# A nanobody on the aromatic and charged face of a DUF72 protein

The surface this nanobody covers on its target, a DUF72 domain-containing protein from the FCB group of bacteria, is built from loops and parts of helices. One patch sets arginines beside a tyrosine, while another surrounds a phenylalanine with charges of both signs.

Target sequence: MTPEPGFLHIGTMGWTYRDWLGSFYPRDADRKVLLQHYARVFDALEIDSTFHFIPRPEVVTSWHDRTPGTFRFTAKLPGEITHERGLVDTEDLLTPFLASMALLGERLGCVLVQLPPGFRCNKETFSRVGSFLKLLPASDFRFAFEFRHGSWIKAEVFDLLRTHGVAWTMQDHPRIMPIVPEITADFTYIRWMGNTEDPRIGHFRESVVDRTQELIKWAERLKRDILPRVDTLYGFFNNYYSGHSPTDCNRMKRLLGLDTAAPDFDRQLSLF

Starting nanobody: EVQLVESGGGLVQAGGSLRLSCVASGIDFDDSPSAWYRQPPGNERDWVATILGDQTKYADSVKGRFTVSRDNAKNTLYLQMNSLEPEDTATYYCWDEFLNIWGQGTLVTVSS

The two are predicted to dock like this:
């Protein structure tokens, strides 16, 4: 099955890193055009700053205007909704967040609902998730849930997400969660987190942790078990996965047989 | 050379106030989030406050007492600390997401 353009959206978490000057961006790149440089290489990006703040409409419009129509953003739901309020009384934040993000139009691929490790599955929290899912305009936006406690790994949780067409987020985050390759929607969401406490990673200028075997296993899992079951995949690498997430993105895309616009940061990207 | 330099720490009595500064050199603060962290003696570094544009957010332990701000003309990030408690004793660091560097820190000691 040949996927349509934009079926596999592999990118990074964030794009504004000084350590990428000379390792991904030209060494003297203008900070005001980093997103344009990014979009020449990758077609997907997870915005994590939205966890802290609902972005102003003019900021979101700028993201739209600086990227081609085939580019896809994902964005974290504000942490006040998920971490502070625990999914209760959220409409006063959810409505303006979605209104702002809607300015991306078709460039908005998915909204990531990340729950904290202390958000454990029980009768109360299961009910909160159910009620929150009813508020989500899933016919207009795609949503993915990232749970960070193992108590959510059970059939009734997957069934609940499936009923609402919301994706279970897979994560490579071994100190927090096992890899749980459940498909609950016609799309999926994957986060390659790595270990943010890894002492070998002191900067984001180059890959320093060898992830070759992990990436090969992921590529096999994607080809065999995941891609046949979804129309769209969103997958993002944290810099802490190996030290340099653009390298990880290119390696995964290469393993999946996708074209890369700037493989291994050659001289056309002024990498020195 | 790109650097972040914190200053303004010192010894203060409980209930007092201090204003910390973080000056960026070699590059300006820009559209990325900037933050204050603190490291109490013998403990891990804790998040204190974040600023992005005119939007701010605070750790629960400092809400209502601390205010983060930025002065673009001076390329300086500030932390106004009021109603200081002995538990606020720490070395305070600034950080910026784009720069991904830490300053040397400035020590704040709050005596009871």

Residues are numbered sequentially along each chain, without an antibody numbering scheme. All structures and binding effects here are computed, reflecting how a predictive model judges the interface, and none is measured.

At the start, the binder's CDR1 loop meets target Arg31, CDR2 gathers around target Phe53, and CDR3 lies along the target's Thr16, Tyr17 and Arg18. Each variant is compared with the parent sequence, the best design up to that point.

## The Phe53 and Arg31 patches

K57R, in CDR2, leaves predicted binding unchanged. Like the lysine, the arginine rests against target Phe53 and forms a salt bridge with Glu84. It also reaches target His52, but the binder's Asp60 now sits near the like-charged Glu84. The parent sequence keeps its lysine.

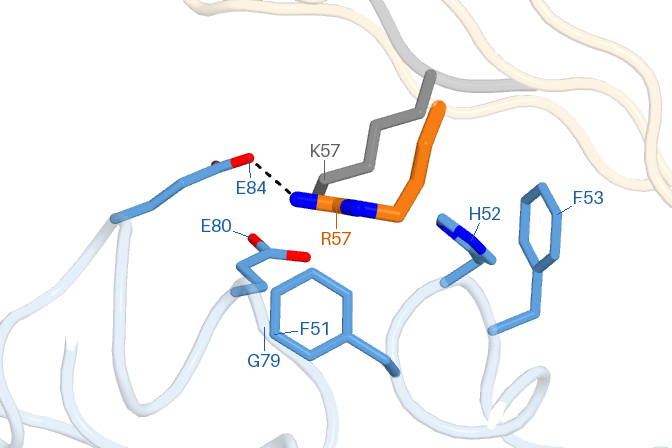
K57R near target His52, Phe53 and Glu84, with the old side chain in gray, the new one in orange and target residues in blue. The close-ups each come from a single predicted structure, whose polar contacts are dashed; the text goes by what most predictions agree on, which may be fewer bonds.

With F98W, in CDR3, the modelled interaction gets weaker. Phe98 nestles among the target's Thr16, Tyr17, Arg18 and Arg31, and its backbone hydrogen bonds to that of Arg18. Tryptophan extends to target Leu21 and Leu34 but loses that bond, perhaps because the larger ring displaces the main chain.

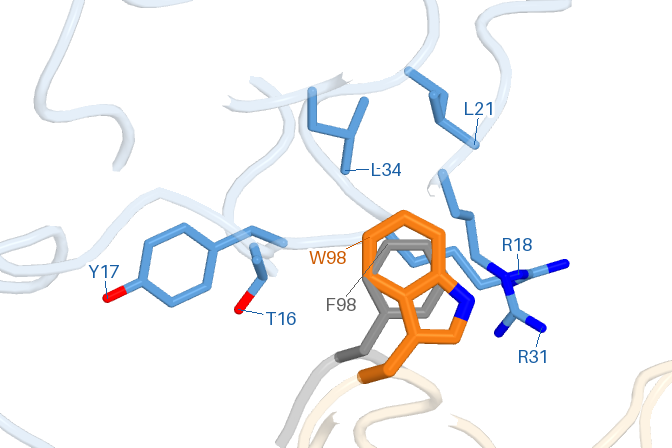
F98W among target Thr16, Tyr17, Arg18, Leu21, Arg31 and Leu34.

The CDR1 edit I27R reduces predicted binding. Isoleucine lies against target Arg31, whereas arginine gives up that packing and brings a positive charge close to it. Repulsion is a likely cause.

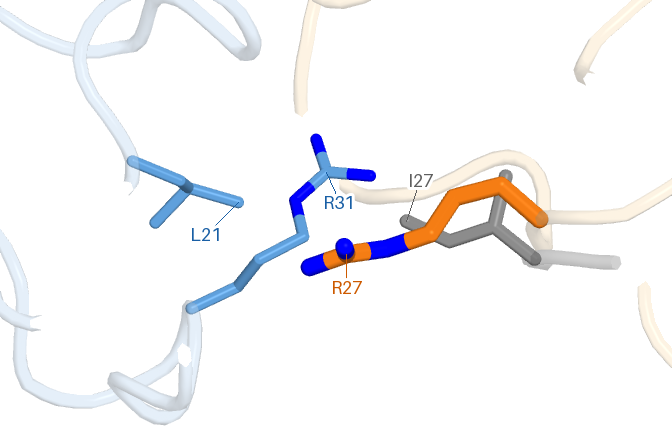
I27R beside target Leu21 and Arg31.

## CDR3 and its neighboring loops

N100R improves predicted binding and becomes the parent sequence. The short asparagine in CDR3 only grazes target Asp19 and Phe204, while arginine settles against Tyr17 and Phe204. Its long chain and flat, charged tip are well suited to aromatic rings, which may explain the gain.

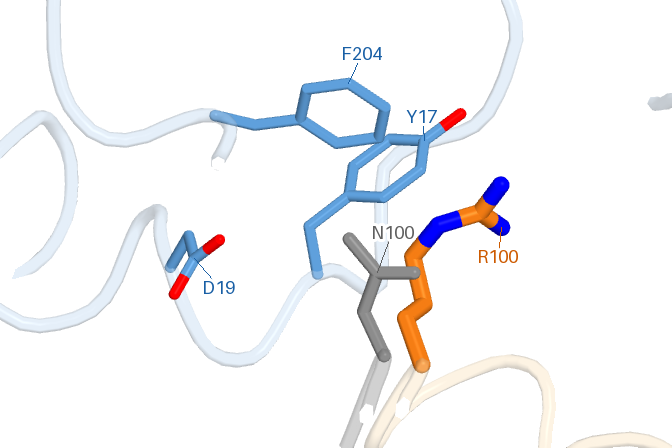
N100R with target Tyr17, Asp19 and Phe204.

For S32D/K57R, predicted binding is stronger, and both edits are carried forward. In CDR1, Ser32 has no consistent partner, but Asp32 hydrogen bonds to target Thr16 and forms a salt bridge with Arg31. Arg57 preserves the lysine's contacts with target Phe53 and Glu84, and binder Ile27 picks up target Arg18. K57R alone made no difference earlier, which hints at the aspartate, although S32D is not tested by itself.

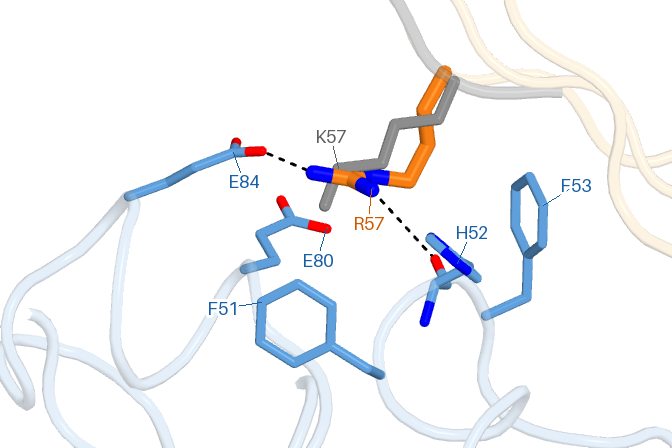
The K57R edit of S32D/K57R, near target Phe53, Glu80 and Glu84.

L52P/R100H makes the modelled interaction much weaker. In the parent sequence, Leu52 of CDR2 touches target Phe53, and Arg100 lies against Tyr17 and Phe204. The variant yields no reliable placement on the target, so there are no new contacts to read. Proline may distort CDR2 and histidine may fall short of the rings, but the effects cannot be separated.

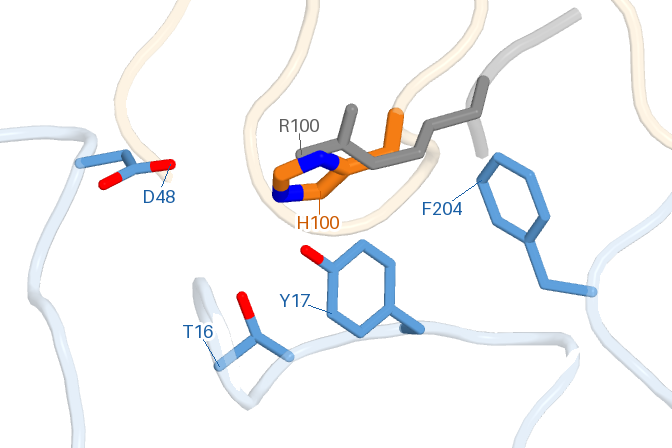
The R100H edit of L52P/R100H, with target Tyr17 and Phe204.

Reverting to asparagine with R100N sharply reduces predicted binding. Asn100 still touches target Phe204 but no longer Tyr17, and binder Phe98 loses a contact with target Leu21 that it has in the parent sequence. Arginine thus appears to help seat the neighboring part of CDR3 too.

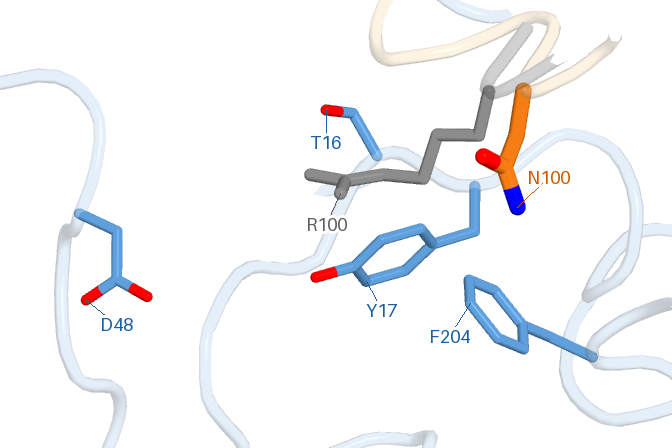
R100N near target Thr16, Tyr17 and Phe204.

Predicted binding is weaker with Q55R/F98W. In CDR2, Arg55 retains the glutamine's contacts with target Phe53 and Arg56 and its hydrogen bond to the Ile54 backbone, but adds positive charge beside Arg56. Trp98 again reaches target Leu34 and loses its backbone bond to Arg18. Binder Ile27 and Leu99 also let go of Arg18, and Asp32 loses its bond to Thr16. Either edit could contribute.

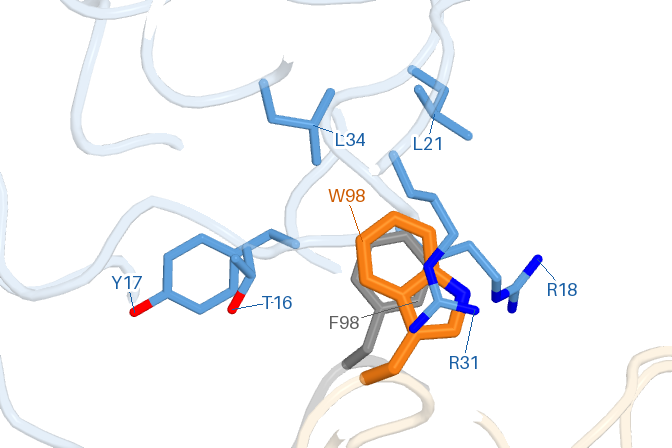
The F98W edit of Q55R/F98W, among target Tyr17, Arg18, Leu21 and Leu34.

F98W alone, on this same parent sequence, also reduces predicted binding. The added contact with target Leu34 comes without the backbone bond to Arg18, and binder Ile27 and Asp32 again lose their hold on Arg18 and Thr16, respectively. Tryptophan is therefore enough to cause a drop, leaving the effect of Q55R uncertain.

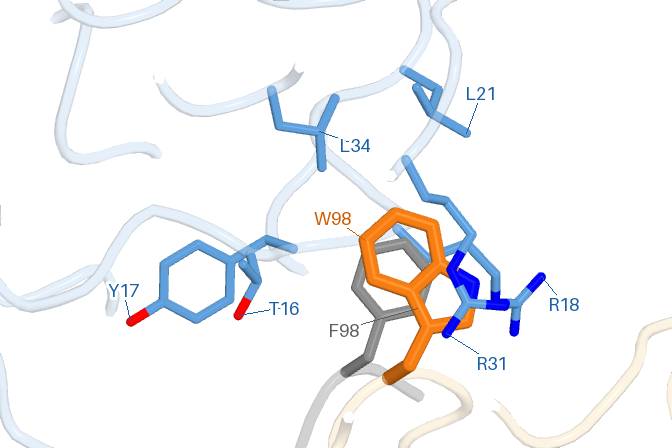
F98W with target Thr16, Arg18, Arg31 and Leu34.

## Around Phe53, Arg31 and Arg18

L52M makes no appreciable difference to predicted binding. Methionine covers target Phe53 as leucine does, suggesting that either greasy side chain can serve. Binder Asp60 also comes near target Glu84. Leucine stays.

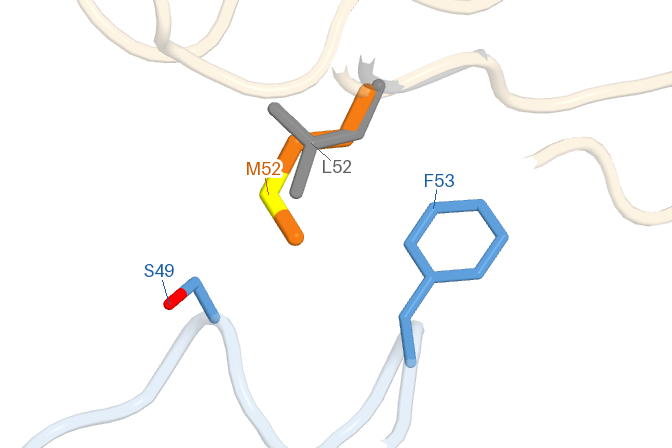
L52M beside target Ser49 and Phe53.

Predicted binding holds steady with D30K/L99A. Lys30 in CDR1 still leans on target Arg31 but lacks the aspartate's salt bridge. Ala99 in CDR3 merely brushes target Arg18, without the leucine's backbone hydrogen bond, and binder Asp60 again approaches Glu84. The contacts do not explain why these losses cost so little, though Asp32 remains available to pair with Arg31. Neither edit is kept.

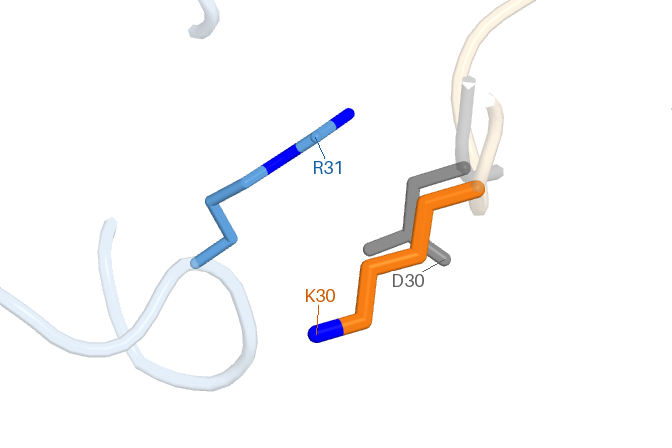
The D30K edit of D30K/L99A, next to target Arg31.

F98W/R100N leaves predicted binding far weaker. Trp98 gains target Leu34 and loses the Arg18 backbone bond, while Asn100 leaves Tyr17 and scarcely reaches Phe204. The Ile27 contact with target Arg18 and the Asp32 bond to Thr16 disappear as well. Each edit is unfavorable alone, and neither rescues the other.

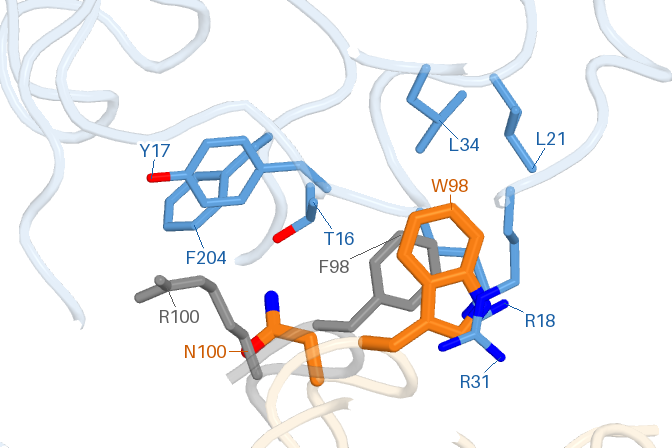
F98W/R100N with target Tyr17, Arg18, Leu34 and Phe204.

With L99A alone, predicted binding is unchanged. Alanine makes the same backbone hydrogen bond to target Arg18 as leucine, so the larger side chain seems to add little. The parent sequence retains Leu99.

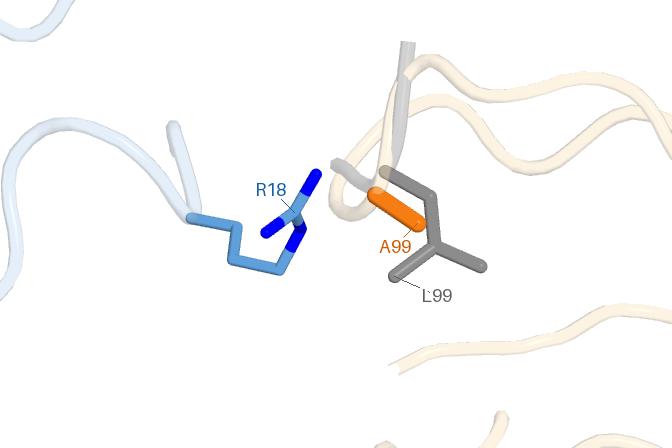
L99A beside target Arg18.

L99R weakens the modelled interaction. Arg99 loses the backbone bond and makes only faint contact with target Arg18. Elsewhere, binder Arg57 gains a salt bridge to target Glu80, and Asp60 nears Glu84. D30K/L99A lost the same bond without penalty, so a long, positive side chain near Arg18 may be the problem, though the contacts do not establish this.

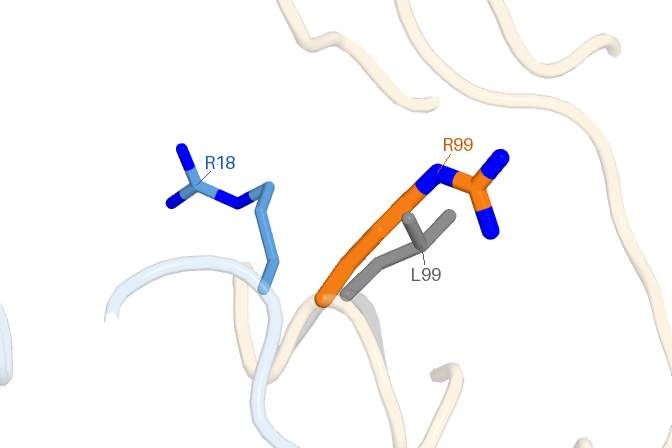
L99R beside target Arg18.

With D30E/R57Y, predicted binding is greatly reduced. Glu30 preserves the aspartate's packing and salt bridge with target Arg31. Tyr57 stays on Phe53 and gives up the Glu84 salt bridge, instead touching target Pro55 and Arg56 and hydrogen bonding to the latter's backbone.

The whole nanobody shifts, bringing its framework residues Tyr37 and Trp47 against target His52. Binder Asp32 loses its bond to Thr16, Asp54 its salt bridge to Arg56, and Gln55 its contact with Phe53. Removing the charge at position 57 may let CDR2 slide, but neither edit is tested alone.

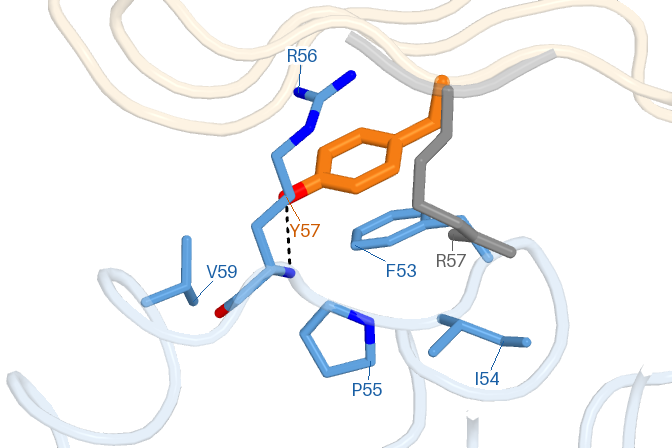
The R57Y edit of D30E/R57Y near target Phe53, Pro55 and Arg56, with the old binder overlaid on the new pose.

## The whole interface

The best design carries S32D/K57R/N100R. Its predicted binding is much stronger than that of the starting nanobody, and its interface is modelled with confidence.

Final nanobody: EVQLVESGGGLVQAGGSLRLSCVASGIDFDDDPSAWYRQPPGNERDWVATILGDQTRYADSVKGRFTVSRDNAKNTLYLQMNSLEPEDTATYYCWDEFLRIWGQGTLVTVSS

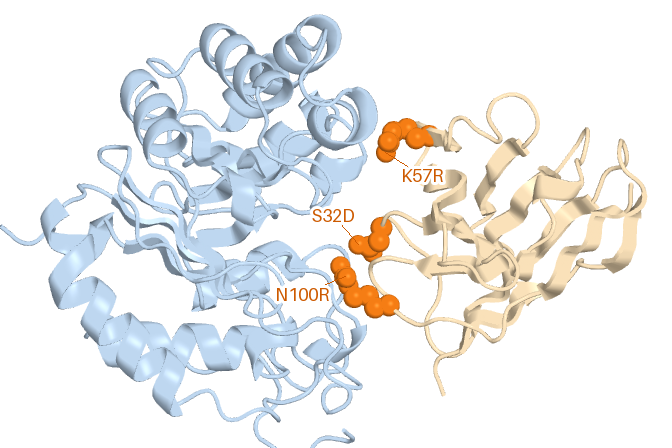
The final complex, with the target in pale blue, the binder in pale orange and side chains that differ from the start as orange spheres.

The predictions favor a CDR3 with arginine at position 100, lying against target Tyr17 and Phe204, and phenylalanine at 98, whose backbone pairs with Arg18. In CDR1, they favor isoleucine over arginine at 27 and, less directly, aspartate at 32 to engage target Thr16 and Arg31.

In CDR2, the favored designs cover target Phe53 with leucine or methionine at 52 and reach Glu84 with lysine or arginine at 57. They also retain Asp54 opposite target Arg56 and Gln55 bonded to the Ile54 backbone, though neither is tested alone. Position 99 accepts leucine or alanine, and the salt bridge from position 30 appears dispensable.

The predictions argue against tryptophan at 98, asparagine at 100, and arginine at 27 or 99, close to the target's own arginines. Proline at 52, histidine at 100 and tyrosine at 57 also call for caution, although each appears only within an unfavorable pair of edits.